The binder covered an exposed β-strand and a neighboring helix on its target, an Asp23/Gls24 family envelope stress response protein from Micrococcales. All structures and binding outcomes described here were computed, not measured.

Target sequence: MSVAQTDGPTTVAGATVVEARALHRLALGIVRDAARVGIDDVSVQLADRRGDLRVSVEVPVVLSRQGTDPVSARADAVRDAVVQGMRDLAARHVGAVDVRFAGVRRETERRVA

Starting minibinder, 85 residues: MRLAEYLLRELREPNVTPRPEDEDDWSVELEADGAVVARVRRRGSRFSLSLFDDGELVVEYRFDSEAVARAYFEQIERAFERAQQ

Folding the sequences together gives this model.
């Protein structure tokens, strides 16, 4: 099958531009939820290698007054969520996940009143 | 003291609890001031921990065990969080 390689959020052989955008939006939502950050703080890149997705994630380091899970544990949660979510919701296999924690975000106390 | 020197000083030989290893490649990076300062990663059966100063590799440790590499990285992340306060 002859297909055009797309630039942008995914480089999937045989995929349409619409499908690539849909996969990117799905991955963003999965990461946002797993990392517990705002959508504007998440960056995701998808690449296709022989039918397997490689997902690269950038999110801030979130610090809390009550202590936080180790960064590596947070990375594991993101990886697991991405692998499971892309398989379950998009029927796509993820073969690699890279996570970069960039920028410090302090969790603020929730306002009352 | 430079961040990389501080991070190196915080390392201690860990007591490692065996854990199931991941089957897929991965990496975790920490960034400060627009540059990566630490990375732990798996590529195939190789595990490494790298520290950087101003984008330049200062030291790279290689391990045969994911659990050991992760334990050292946990020390790095704790030291990093202290340095960011």
């Amino acid at each position: 099958m002859s297909v055009a390689q797309t630039d942008g959020p995914t480089t999937v052989a045989g995929a349409t531009v619409v499908e690539a955008r849909a996969l990117h939006r799905l991955a963003l939502g999965i990461v946002r939820d797993a990392a517990r950050v705002g959508i504007d703080d998440v960056s995701v890149q998808l690449a296709d290698r022989r039918g397997d997705l490689r997902v690269s994630v950038e999110v801030p380091v979130v610090l809390s007054r009550q202590g936080t899970d180790p960064v590596s544990a947070r990375a594991d949660a993101v990886r697991d969520a991405v692998v499971q979510g892309m398989r379950d919701l998009a029927a796509r296999h993820v073969g690699a996940v890279d996570v970069r924690f960039a920028g410090v975000r302090r969790e603020t106390e929730r306002r009352v009143a | 003291m430079r961040l990389a020197e501080y991070l190196l000083r915080e390392l201690r030989e860990p007591n490692v609890t065996p854990r199931p290893e991941d089957e897929d490649d991965w990496s975790v990076e920490l960034e400060a001031d627009g540059a990566v300062v630490a990375r732990v990663r798996r590529r195939g059966s190789r595990f490494s921990l790298s520290l950087f100063d101003d984008g330049e590799l200062v030291v790279e440790y290689r391990f045969d065990s994911e659990a050991v590499a992760r334990a050292y990285f946990e020390q790095i992340e704790r030291a990093f969080e202290r340095a960011q306060q």

Each design made one edit to the reference, the best binder so far, which was initially the starting sequence.

E29L replaced Glu29, which lay in the binder's first strand, paired its backbone with target Val99 and Phe101, and formed a salt bridge with target Arg100. With this edit, predicted affinity fell sharply. No reliable binding pose emerged, possibly because leucine could not complement the arginine's charge.

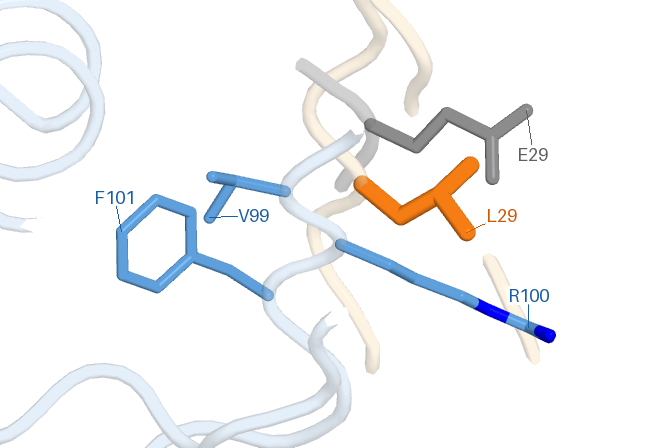
E29L, with the old side chain in gray, the new one in orange, and target Val99, Arg100 and Phe101 in blue. The close-ups each come from a single predicted structure, whose polar contacts are dashed; the description keeps to bonds found in a majority of the models.

E81R reversed the charge of Glu81, which rested against target Leu63 from the binder's second helix. The predicted verdict was favorable, and this design became the reference. Arg81 made no consistent contact in this model, so direct interactions did not explain the gain.

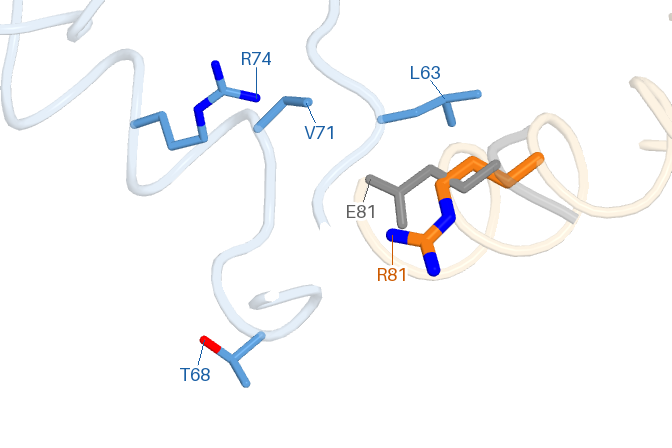
E81R beside target Leu63, Thr68, Val71 and Arg74.

D24G removed the side chain of Asp24, a loop residue that grazed target Val94 and Gly95 in the reference. The computed change in binding was an increase, and the edit was kept. Gly24 only brushed target Gly95, but its flexibility may have eased the loop's entry into the first strand.

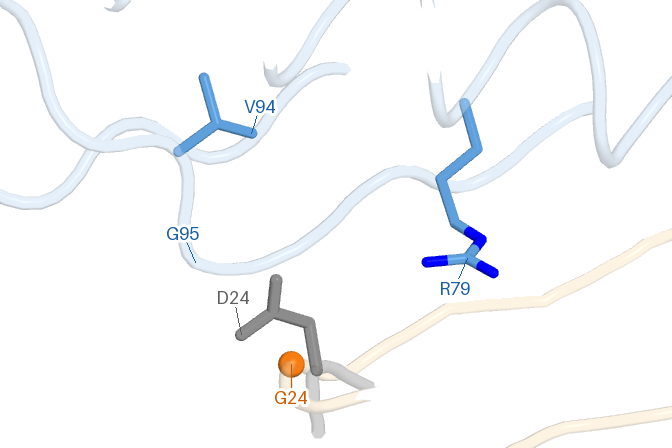
D24G near target Arg79, Val94 and Gly95.

Q75A shortened Gln75, a second-helix residue without a persistent target contact. Once the binder was so modified, its predicted affinity dropped steeply. Ala75 likewise lacked a partner, but binder Glu31 lost its backbone hydrogen bond to target Gly103, suggesting an indirect effect on the binder's shape or seating.

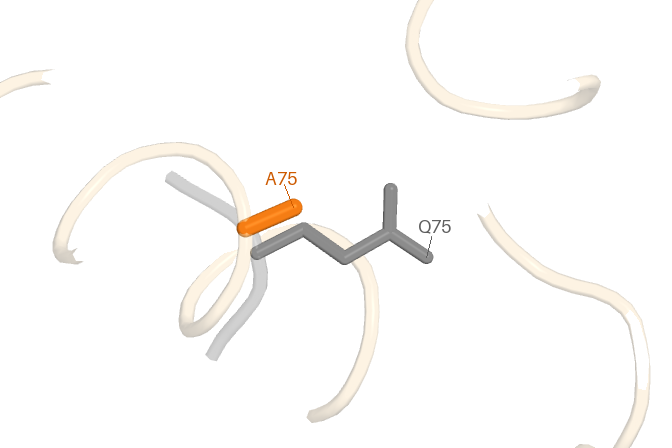
Q75A, with no target residue close enough to be drawn.

E31Q neutralized Glu31, which lay against target Ala102, formed a salt bridge with Arg100 despite nearby Glu58, and bonded to the backbone of Phe101 and Gly103. The modelled verdict was strongly unfavorable. Gln31 kept only the Phe101 bond, and binder Glu29 also lost its salt bridge. The two glutamates may have held target Arg100 cooperatively.

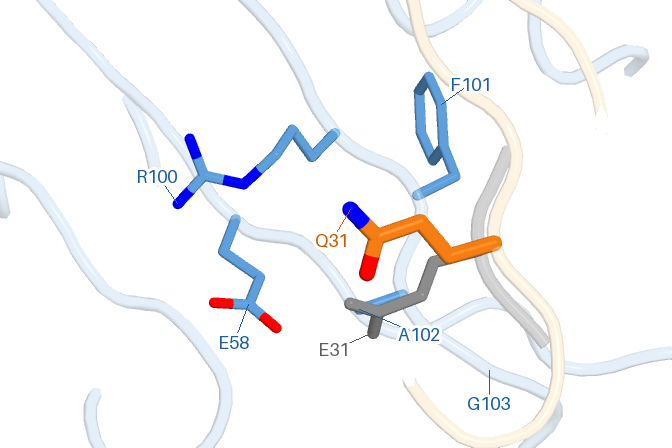
E31Q with target Glu58 and Arg100 through Gly103.

W26Y exchanged first-strand Trp26, which lay against target Arg79, for a smaller aromatic residue. The predicted effect on binding was a decrease. Tyr26 still met Arg79, and binder Phe73 gained a contact with target Val71, but the broader indole ring probably covered the arginine better.

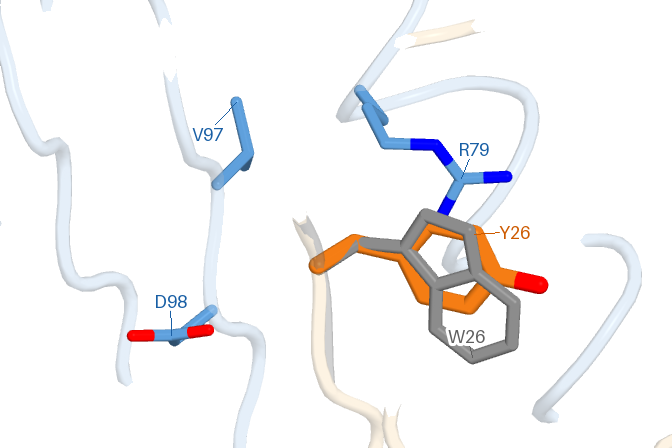
W26Y beside target Arg79, Val97 and Asp98.

V28S altered first-strand Val28, which nestled against target Ala75 and Phe101. Through this edit, expected affinity fell markedly. The binder could not be placed with confidence, plausibly because a small polar side chain suited neither this hydrophobic patch nor the strand as well as valine.

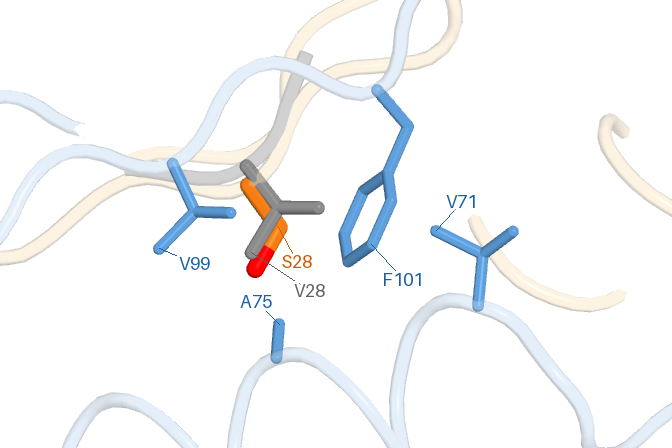
V28S overlaid on the reference pose, with target Val71, Ala75, Val99 and Phe101.

S27I replaced Ser27, which hydrogen-bonded to target Asp98 while its backbone paired with Val97 and Val99. Here the computed verdict was highly unfavorable. No dependable complex was obtained; isoleucine lacks the hydroxyl and may have crowded the aspartate with nonpolar bulk.

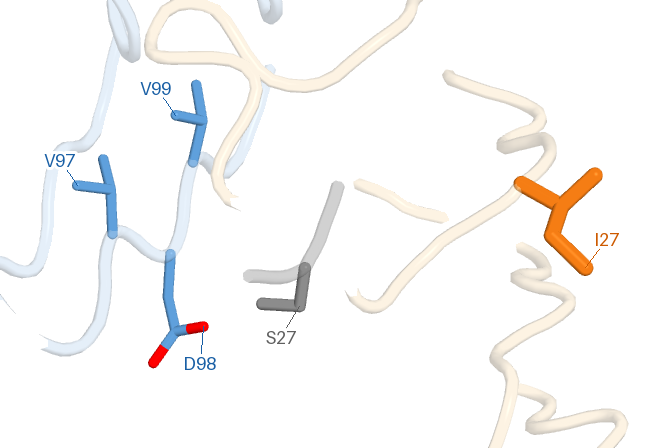
S27I overlaid on the reference pose, with target Val97, Asp98 and Val99.

E29A truncated Glu29, a salt-bridge partner of target Arg100. The modelled change in binding was a decrease. Ala29 preserved the strand pairing and still touched Arg100, pointing to the missing charge as the likely cost.

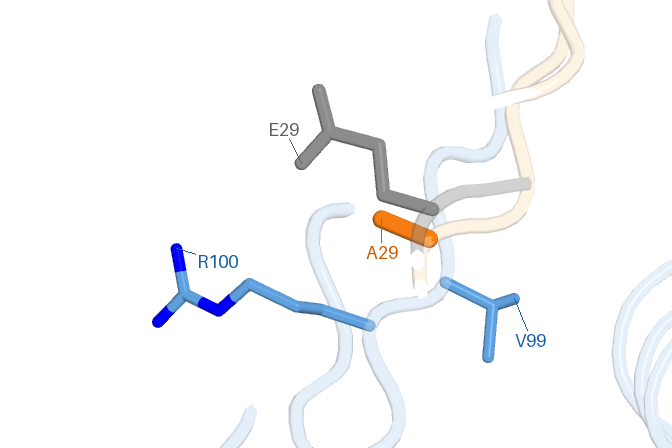
E29A beside target Val99 and Arg100.

R81S shortened Arg81, which in the current reference hydrogen-bonded to the backbone of target Asp69. With serine in place, predicted affinity declined greatly. Ser81 merely skimmed target Leu63, and binder Glu31 lost its bond to target Gly103. Serine was probably too short to reach the target loop.

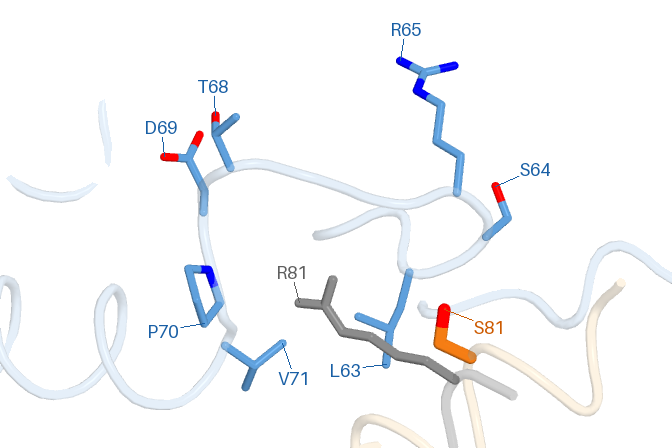
R81S near target Leu63, Thr68, Asp69 and Pro70.

E29M put a long, uncharged side chain where Glu29 had paired with target Arg100. The predicted verdict was unfavorable. Met29 kept the backbone bonds and lay along Arg100, while binder Leu30 lost contact with target Val71. Packing apparently could not substitute for the salt bridge.

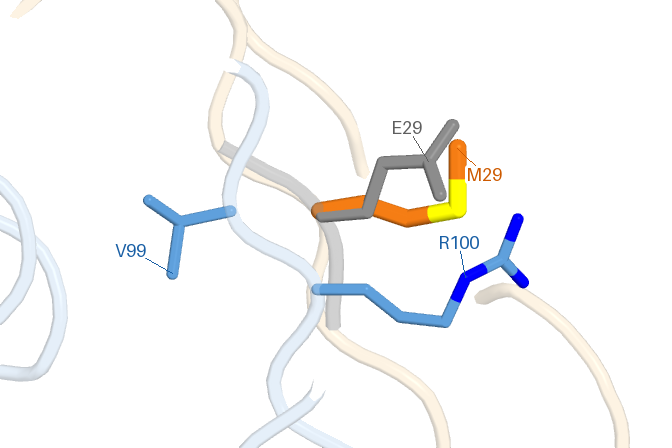
E29M beside target Val99 and Arg100.

D22A removed the carboxylate of loop residue Asp22, which formed a salt bridge with target Arg79. Computed binding showed an increase, and the edit was carried forward. Ala22 scarcely reached Arg79, and binder Leu30 lost its contact with target Val71, so the contacts did not account for the improvement.

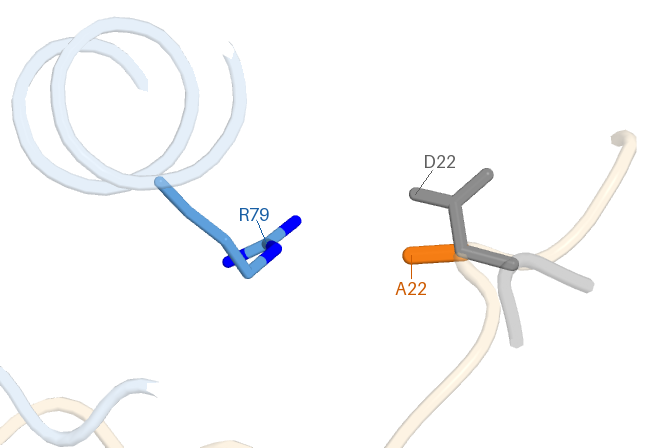
D22A near target Arg79.

E31L placed a hydrophobic residue at Glu31, the other acidic partner of target Arg100. With this modification, predicted affinity fell. Leu31 retained both backbone bonds and the packing against target Arg100 and Ala102, although binder Arg81 parted from target Leu63. Losing the salt bridge seemingly outweighed any relief of repulsion from target Glu58.

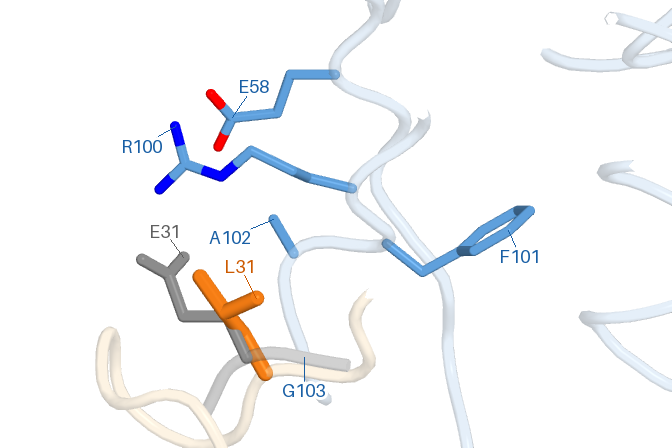
E31L with target Glu58 and Arg100 through Gly103.

R81E restored the starting residue in place of Arg81, which now touched target Leu63 and Gly67 and bonded to the backbone of Ser64. The computed verdict went against the edit. Glu81 kept only the Leu63 contact, consistent with this loop preferring a long hydrogen-bond donor.

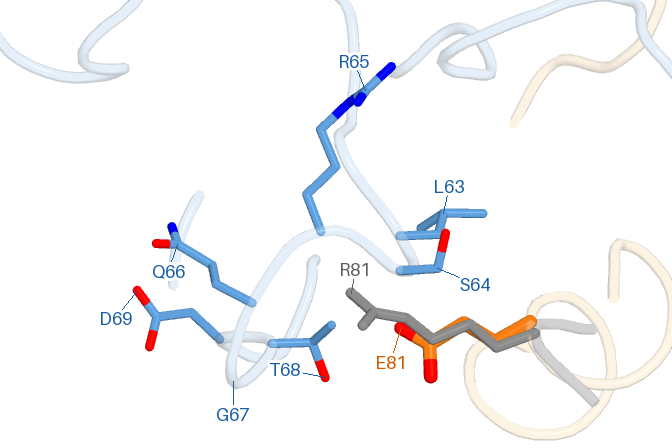
R81E alongside target Leu63 through Asp69.

E10P changed Glu10, which sat in the binder's first helix with no stable target contact. The predicted change in binding was a large decrease. The pose became uncertain, perhaps because proline, lacking a backbone amide hydrogen, disrupted the helix and the fold it supported.

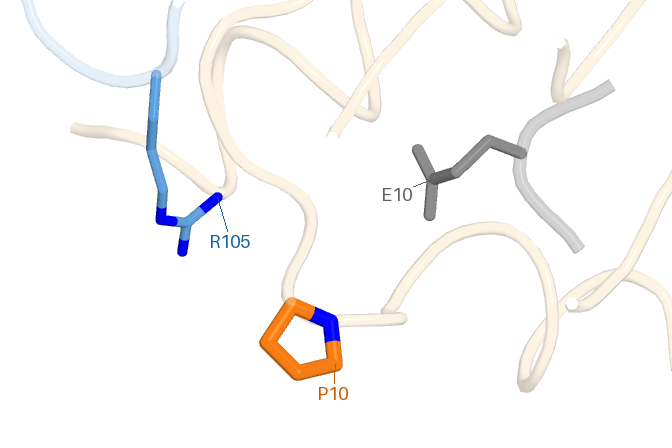
E10P overlaid on the reference pose, with target Arg105.

E31D took one methylene from Glu31, which reached target Arg100 and paired with Phe101 and Gly103. Following this edit, modelled affinity fell sharply. No convincing pose was found. Charge alone appeared insufficient, and aspartate's shorter reach or poorer fit to β-strands may have been responsible.

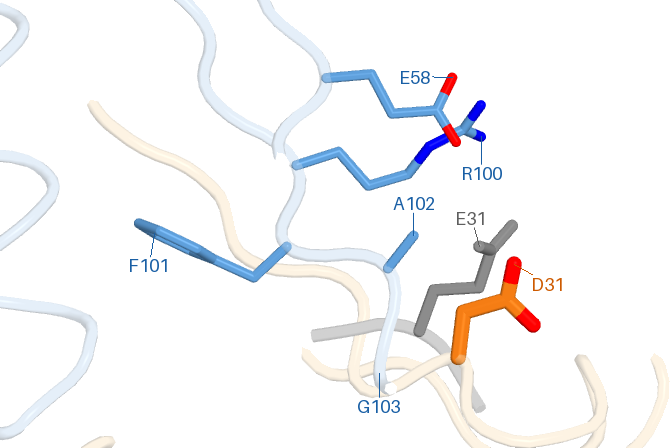
E31D overlaid on the reference pose, with target Glu58 and Arg100 through Gly103.

E77D shortened second-helix Glu77, which contacted target Pro70 and Val71 and bonded to the latter's backbone. The predicted verdict was favorable, making this design the reference. Asp77 kept those interactions and added hydrogen bonds to the backbone and side chain of target Ser72, probably capping the start of the target helix more closely. Binder Leu30 gained packing against target Val71 and Phe101, as did binder Arg81 against target Thr68. These gains apparently outweighed the loss of binder Glu74's bond to Ser72 and of binder Glu31's Gly103 bond and Arg100 packing.

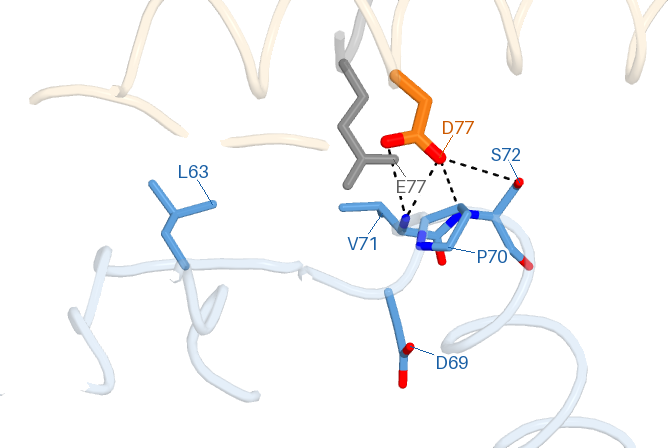
E77D near target Leu63 and Asp69 through Ser72.

D77L substituted a nonpolar residue for Asp77, which hydrogen-bonded to target Val71 and Ser72. The expected change in binding was a steep decrease. The binder had no well-defined placement, presumably because leucine's side chain could not accept hydrogen bonds from the helix end.

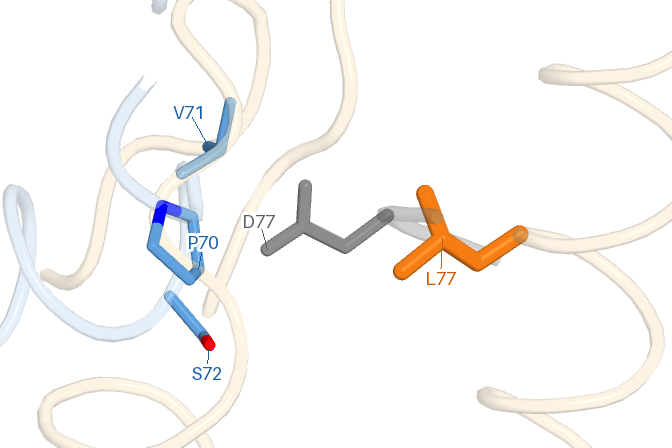
D77L overlaid on the reference pose, with target Pro70, Val71 and Ser72.

The best design overall combined E81R, D24G, D22A and E77D. Its interface was modelled with confidence, and it was predicted to bind far better than the starting sequence.

Final sequence: MRLAEYLLRELREPNVTPRPEAEGDWSVELEADGAVVARVRRRGSRFSLSLFDDGELVVEYRFDSEAVARAYFEQIDRAFRRAQQ

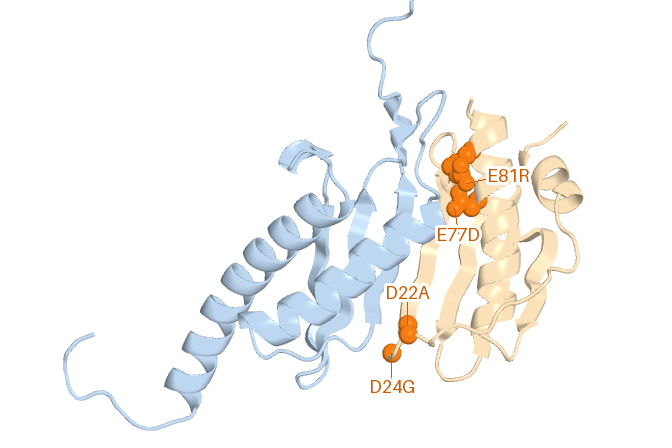
The final complex, with the target in pale blue, the binder in pale orange, and side chains differing from the start as orange spheres.

Overall, the predictions favored a binder strand, residues 25 to 31, paired with the target backbone from Gly95 to Phe101. Along it they preferred tryptophan at 26 against target Arg79, a small hydroxyl-bearing residue at 27 for target Asp98, a hydrophobic residue at 28 against target Ala75 and Phe101, and glutamates at both 29 and 31 around target Arg100. In the second helix they favored aspartate at 77 to meet the start of the target helix and arginine at 81 to reach the adjoining loop, while alanine at 22 and glycine at 24 were preferred to aspartates. They disfavored neutralizing either glutamate, shortening Glu31, nonpolar bulk at 27 or 77, and serine at 28 or 81. Proline at 10 and alanine at 75 also carried large predicted costs, even though neither position made a steady contact with the target.